Student: The target is an HTH araC/xylS-type domain-containing protein from Bradyrhizobium: MIWATIGKRNARAAAGLSERYVNELLFEAGASFTTRLTELRLRKAADLLAHRAGRISDIAFACGFNDLSYFNRCFRRRFGLTPTAARGK

The starting nanobody, numbered sequentially like the target, is: EVQLVESGGGLVQAGGSLRLSCAASGSDVDLSPTGWYRQAPGKQRVVVASILPNGNTLYSNSVKGRFTISRDNAKNTVYLQMNSLKPEDTAVYYCWLLDLGFRKYWGQGTQVTVSS

Predicted complex (target, then binder):
Amino acid sequence: MIWATIGKRNARAAAGLSERYVNELLFEAGASFTTRLTELRLRKAADLLAHRAGRISDIAFACGFNDLSYFNRCFRRRFGLTPTAARGK
Amino acid sequence: EVQLVESGGGLVQAGGSLRLSCAASGSDVDLSPTGWYRQAPGKQRVVVASILPNGNTLYSNSVKGRFTISRDNAKNTVYLQMNSLKPEDTAVYYCWLLDLGFRKYWGQGTQVTVSS
Repeated sequence: MIWATIGKRNARAAAGLSERYVNELLFEAGASFTTRLTELRLRKAADLLAHRAGRISDIAFACGFNDLSYFNRCFRRRFGLTPTAARGK
Repeated sequence: EVQLVESGGGLVQAGGSLRLSCAASGSDVDLSPTGWYRQAPGKQRVVVASILPNGNTLYSNSVKGRFTISRDNAKNTVYLQMNSLKPEDTAVYYCWLLDLGFRKYWGQGTQVTVSS
């Protein structure tokens, strides 16, 4: 306990970072990670839509979405068209 | 284009409450990370609270337990309920959003002044 407490404080002092600054970095990282994960999932879905038959809901769930309506809104907001339109030839 | 418009600021006595609103257009508040920063006179802008698309929230230690971030998807609006206000909460409060295209947007700010 004492060693873990000393280690954490020393790491912050050695880096020259305030607790406020560390909290802001973690906040920014969380937002960026969430957005990047959604981007990767949407890109996978777009690829599968272009190359596979099957239900759009099955593709969305395979890509990590658990709500088809939410997936459709993300997809449209990111790419400017619906998943159905993206599948069309 | 994405626009964020804050409202609800004002003058309030210590111990009082205010609710800030951030109305978004051009983007959806439940699809993007959103949050609040504040900037006190002569200080840098610092994080207050955030809400992620999955509903997870983050608060700075100075406001935890007193402030609550929430959203209303039908109104496309993010809220900051501020209770037990203190003079040190005096600042311009800014709403922000990180859209799915990785662009960060800021509102114009709303002034909150807490008198003792």

Tutor: All structures and binding outcomes here are computed predictions, not laboratory measurements.

Student: What happens with Thr34Leu in the binder's CDR1 and Leu52Phe in CDR2? Thr34 has no steady contact, and Leu52 grazes target Ala31 and Thr34.

Tutor: The pair is predicted to impair binding severely, leaving no reliable pose. Both side chains grow, so crowding is plausible, but neither can be singled out.

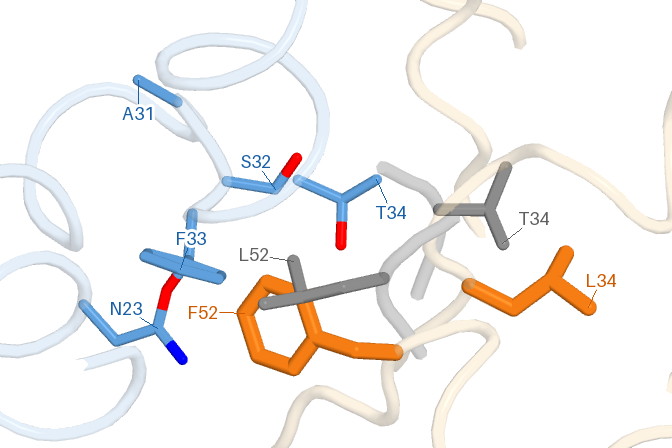
Leu52Phe and Thr34Leu near target Ala31 and Thr34, with old side chains gray, new ones orange and target residues blue. In every panel, a dashed line is a polar contact in that particular model; the text follows the consensus of the predictions, so the two can differ.

Student: And Leu31Ile with Phe102Val? Leu31 rests against target Tyr70, Arg73 and Cys74, while Phe102 in CDR3 covers target Thr35, Arg36 and Glu39.

Tutor: The modelled interface deteriorates sharply, with no dependable placement. Two nonpolar contacts are reshaped at once, and valine probably cannot span what the ring covers.

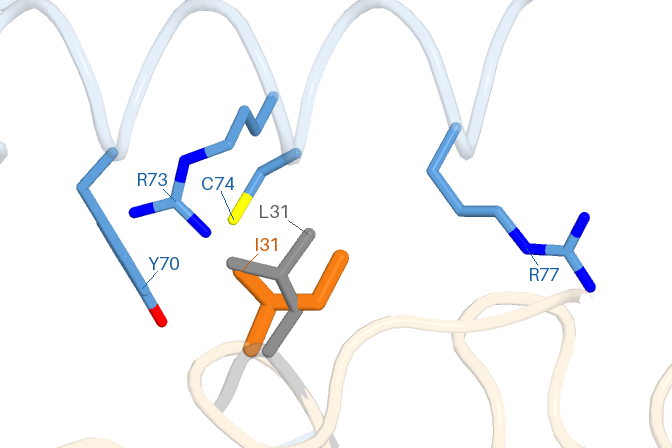
Leu31Ile beside target Tyr70, Arg73, Cys74 and Arg77.

Student: What about Ser50Gly in CDR2, where the serine lies against target Phe27?

Tutor: That is predicted to improve binding, and the variant becomes the template, the design that further changes build on. Gly50 only brushes Phe27, while binder Leu52 now sits against target Ala31. Removing the side chain may let the surfaces settle closer.

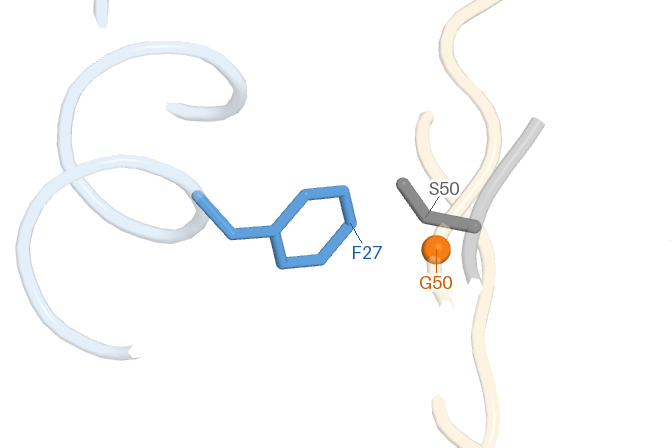
Ser50Gly next to target Phe27.

Student: Suppose Thr34Leu comes alone, at a position that now just skims target Phe27.

Tutor: It is a far poorer predicted binder, without a credible pose. With so little target contact there, I suspect leucine disturbs the nanobody's own packing at the base of CDR1.

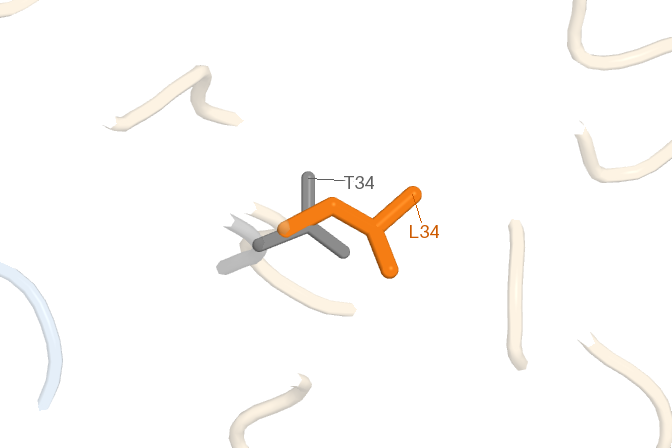
Thr34Leu laid onto the template's pose, with no target residue close enough to draw.

Student: How does Leu98Tyr fare? This CDR3 leucine contacts target Ala31.

Tutor: It is predicted to destabilize the complex. Tyrosine reaches target Ala31, Ser32 and Thr35, and binder Val47 gains a backbone hydrogen bond to target Glu24, but Leu52 loses its hold on Ala31. The larger ring may nudge the binder out of its close fit.

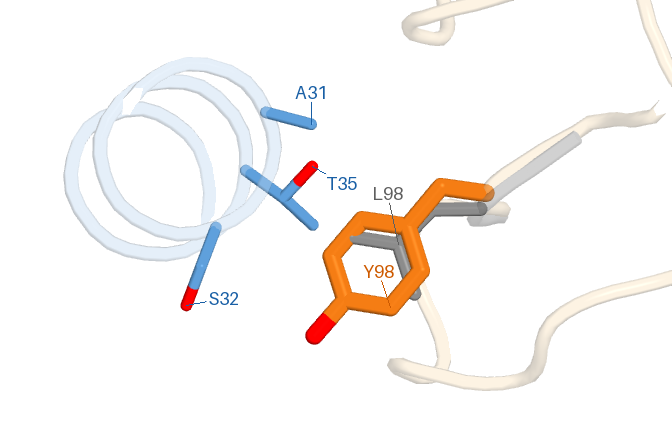
Leu98Tyr with target Ala31, Ser32 and Thr35.

Student: Binder Pro33 and Leu98 both touch target Ala31. What if they change together, as Pro33Tyr and Leu98Pro?

Tutor: The modelled interface deteriorates badly, and no convincing pose emerges. Removing one proline and adding another could reshape both loops, though their separate effects are unknown.

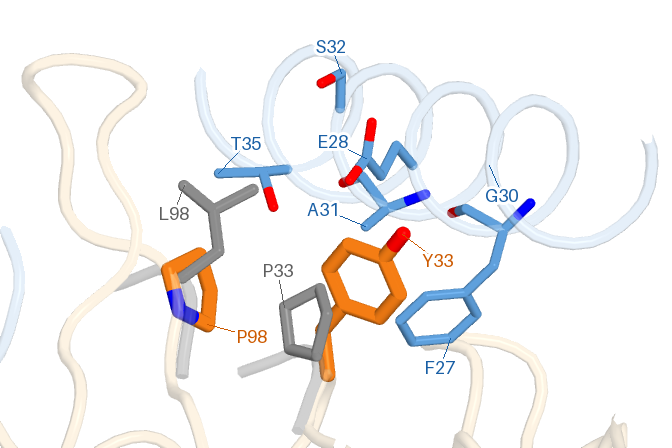
Pro33Tyr and Leu98Pro laid onto the template's pose, near target Phe27, Ala31 and Thr35.

Student: What does Leu31Asn do to the contact with target Tyr70, Arg73 and Cys74?

Tutor: It is predicted to impair binding greatly, and the binder's position becomes uncertain. Asparagine is near leucine in size but polar, which suggests this patch needs a hydrophobic partner.

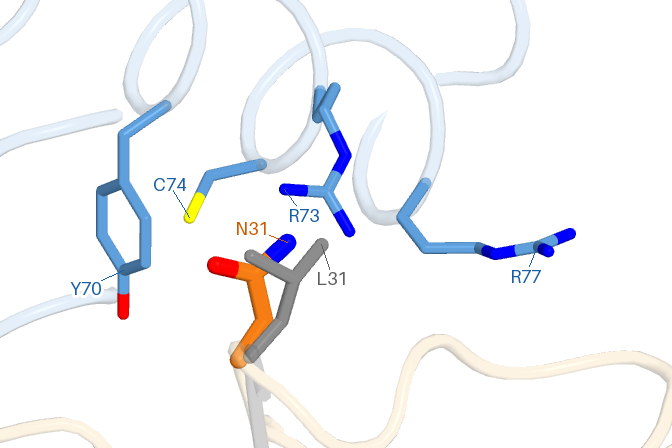
Leu31Asn laid onto the template's pose, by target Tyr70, Arg73 and Cys74.

Student: How about Thr34Val with Leu58Tyr? Binder Thr34 grazes target Phe27, and Leu58 in CDR2 meets target Asn23 and Phe27.

Tutor: Together they are predicted to stabilize the complex, so both enter the template. Val34 still only grazes Phe27, while Tyr58 lies against it without the Asn23 contact. Binder Leu52 also gains Phe27, and Leu98 gains target Thr35. Valine keeps threonine's shape, unlike leucine, and tyrosine offers Phe27 an aromatic partner. Either or both could be responsible.

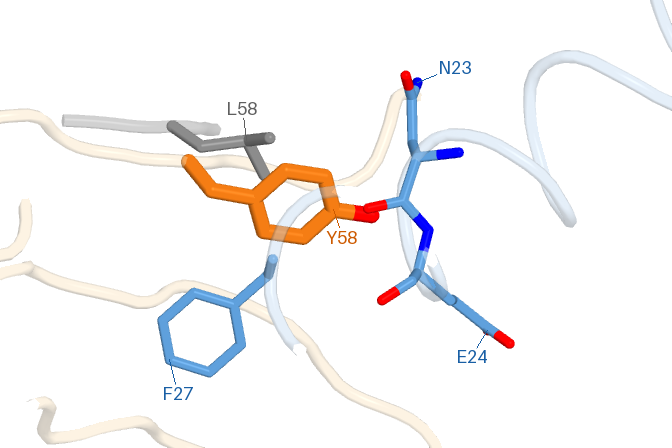
Leu58Tyr beside target Asn23, Glu24 and Phe27.

Student: And Leu100Arg in CDR3, where leucine leans on target Cys74 and Arg78?

Tutor: This is a much poorer predicted binder. Arginine gives up both contacts and touches target Thr38 instead. A positive charge is probably unwelcome near the target's Arg77 and Arg78.

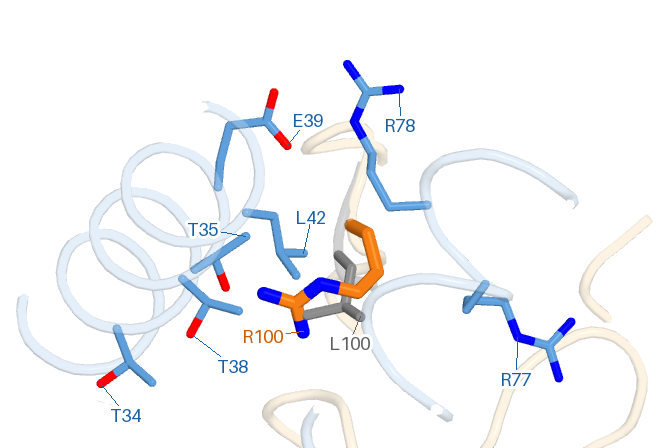
Leu100Arg among target Thr38, Arg77 and Arg78.

Student: Asp30 in CDR1 forms a salt bridge with target Arg73. What comes of Asp30Thr?

Tutor: It is predicted to destabilize the complex strongly, with no trustworthy pose. Neutral threonine cannot replace the charge pairing, which likely helps anchor this loop.

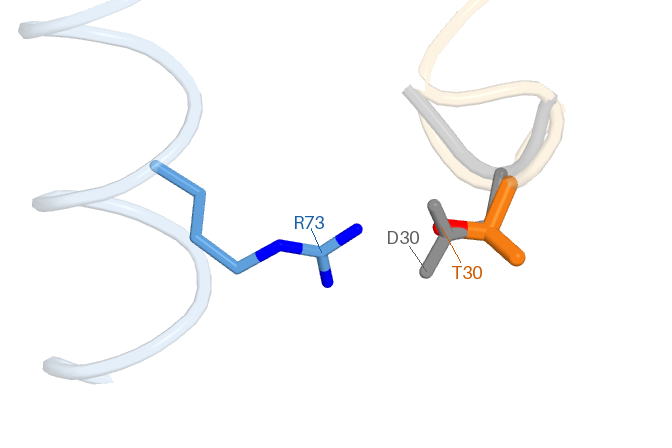
Asp30Thr laid onto the template's pose, near target Arg73.

Student: What about Leu31Ile by itself, again facing target Tyr70, Arg73 and Cys74?

Tutor: The modelled interface deteriorates, although isoleucine keeps all three contacts and adds target Arg77. The contacts don't explain this; branching closer to the backbone may suit the loop less well.

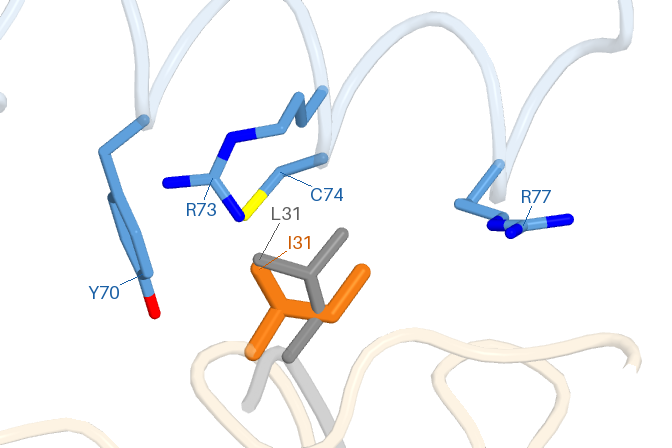
Leu31Ile against target Tyr70, Arg73, Cys74 and Arg77.

Student: Gly26 in CDR1 hydrogen-bonds through its backbone to target Arg77. How does Gly26Tyr turn out?

Tutor: It is predicted to impair binding. The ring lies against Arg77 in place of that bond, and binder Asp28 shifts its salt bridge from Arg77 to target Arg73. Binder Asn61 gains a hydrogen bond to target Asn23, but that apparently does not offset the rearranged loop.

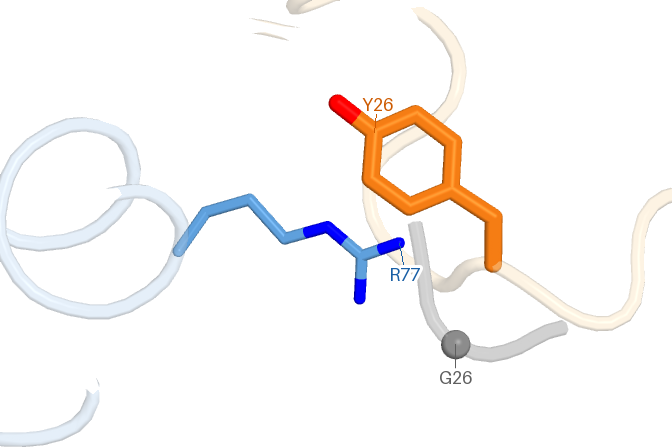
Gly26Tyr beside target Arg77.

Student: Gly50 has only a glancing contact with target Phe27. What if Gly50Ser restores the original residue?

Tutor: The variant is a far poorer predicted binder, lacking a reliable pose. The starting design does accommodate serine, so perhaps Val34 and Tyr58 leave less room for it around Phe27.

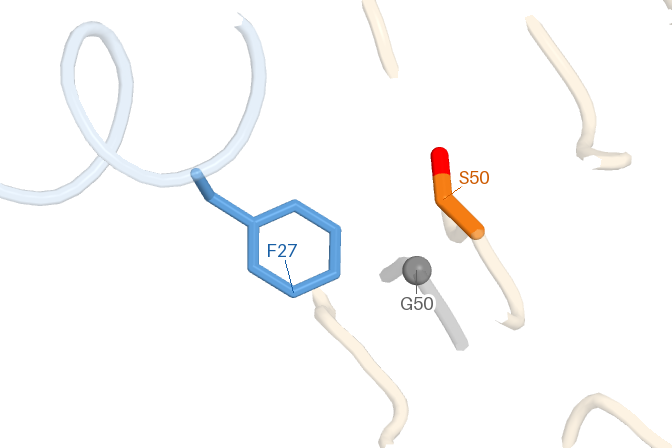
Gly50Ser near target Phe27.

Student: Consider Pro33Asp with Leu52Trp. Pro33 touches target Ala31, and Leu52 spans target Phe27, Gly30 and Ala31.

Tutor: The modelled interface deteriorates greatly. Asp33 hydrogen-bonds to target Ser32 and Thr35, while Trp52 retains only Phe27. Binder Trp96 and Leu98 also lose Ala31, and Pro53 loses target Thr34. Leu31 and Leu100 pick up contacts elsewhere, but the snug nonpolar fit around Ala31 seems to matter more. Either change could disrupt it.

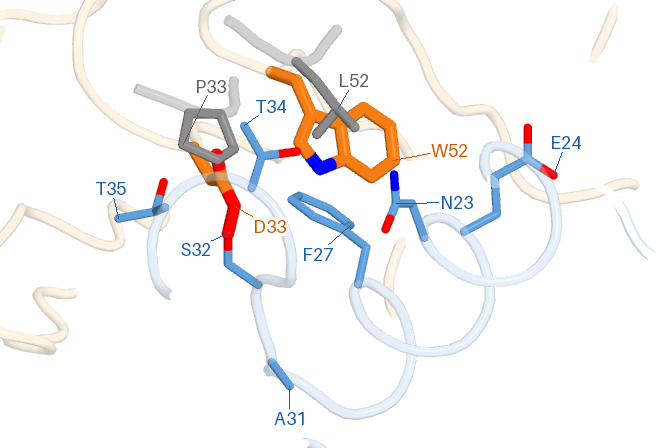
Leu52Trp and Pro33Asp around target Phe27, Ala31, Ser32 and Thr35.

Student: And Ser27Asp with Gly50Tyr? Binder Ser27 in CDR1 just brushes target Arg77, as Gly50 does target Phe27.

Tutor: They are predicted to destabilize the complex severely, and no clear pose forms. Since even serine is disfavored at position 50, tyrosine is the likelier cause, but the aspartate's own effect is unknown.

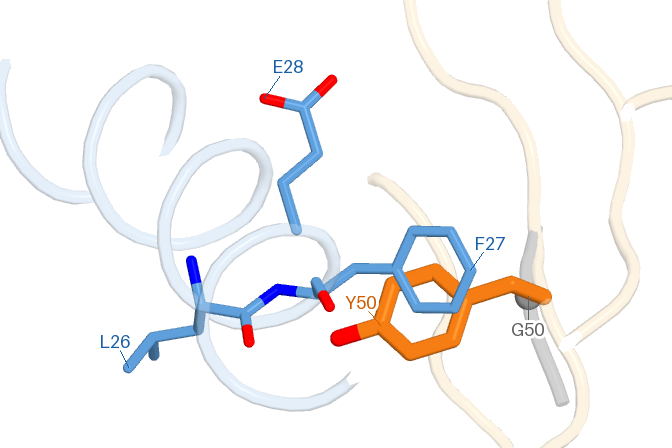
Gly50Tyr laid onto the template's pose, by target Leu26, Phe27 and Glu28.

Student: What does Leu98Tyr do in this template, where the leucine reaches both target Ala31 and Thr35?

Tutor: Here it is predicted to impair binding heavily. Tyrosine contacts target Ala31 and Ser32 but misses Thr35. The binder's framework Tyr37 loses its hydrogen bond to target Glu28, and Leu52 loses target Gly30. Again the ring appears to displace other contacts.

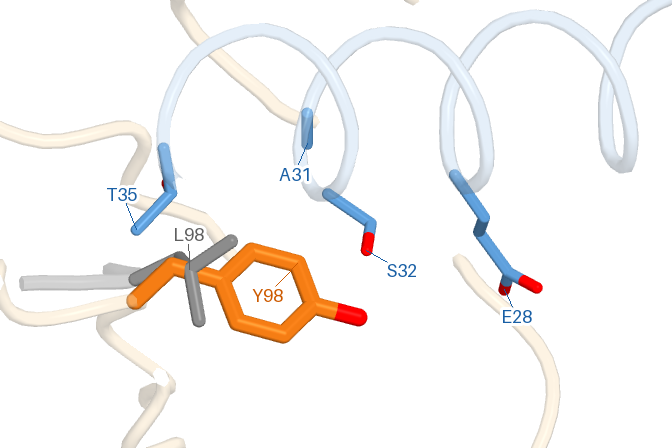
Leu98Tyr among target Glu28, Ala31, Ser32 and Thr35.

Student: How about Gly26Val, at the backbone hydrogen bond to target Arg77?

Tutor: The modelled interface deteriorates sharply, leaving the placement unresolved. Taken with the tyrosine result, this suggests the loop needs glycine's small size or backbone freedom.

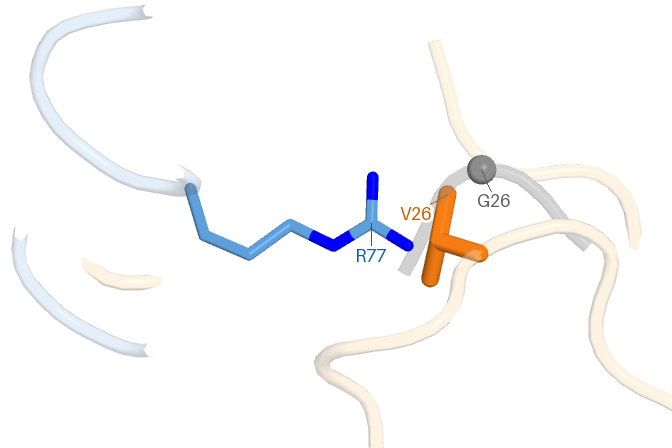
Gly26Val laid onto the template's pose, near target Arg77.

Student: What about Ser27Tyr with Asp30Ala? Binder Ser27 skims target Arg77, and Asp30 pairs with target Arg73.

Tutor: That gives a much poorer predicted binder, with no dependable pose. Losing the salt bridge could be enough, as Asp30Thr suggests, though the tyrosine may contribute.

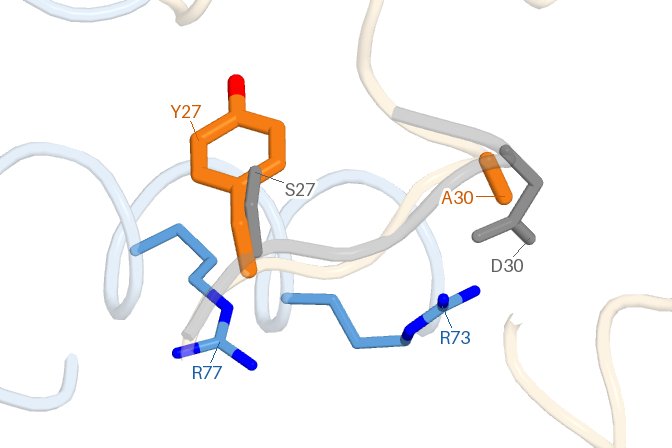
Asp30Ala and Ser27Tyr laid onto the template's pose, near target Arg73 and Arg77.

Student: Which design is best overall?

Tutor: The one carrying Thr34Val, Ser50Gly and Leu58Tyr. It is a far better predicted binder than the start, although its modelled interface is only moderately confident. Its sequence is: EVQLVESGGGLVQAGGSLRLSCAASGSDVDLSPVGWYRQAPGKQRVVVAGILPNGNTYYSNSVKGRFTISRDNAKNTVYLQMNSLKPEDTAVYYCWLLDLGFRKYWGQGTQVTVSS

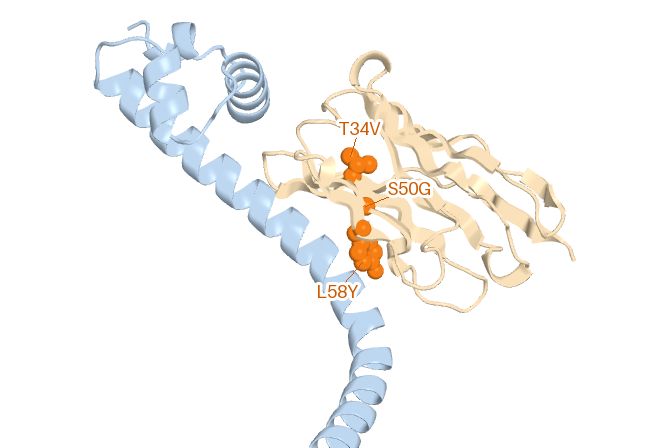
The final complex, with the target pale blue, the binder pale orange and side chains that differ from the start as orange spheres.

Student: So what does this target want from a binder?

Tutor: The predictions favor close nonpolar cover over the helical surface at target Phe27 and Ala31. Binder Val47, Leu52, Tyr58 and Trp96 surround Phe27, with Gly50 apparently making room, while Pro33, Leu52, Trp96 and Leu98 meet Ala31. Valine at binder position 34 is favored in combination with Tyr58. Alongside, binder Tyr37 hydrogen-bonds to target Glu28, and Phe102 covers target Thr35, Arg36 and Glu39, though neither is tested alone.

At the target's arginine-rich patch, the predictions favor acidic partners, Asp30 for Arg73 and, on contact evidence only, Asp28 for Arg77. They also favor glycine at binder position 26, and leucines at 31 and 100 flanking target Cys74.

They disfavor a side chain at binder position 26 or 50, leucine at 34, tyrosine at 98, asparagine or isoleucine at 31, a neutral residue at 30 and a positive charge at 100. Extra contacts from a larger side chain are not predicted to help when they displace the fit already there.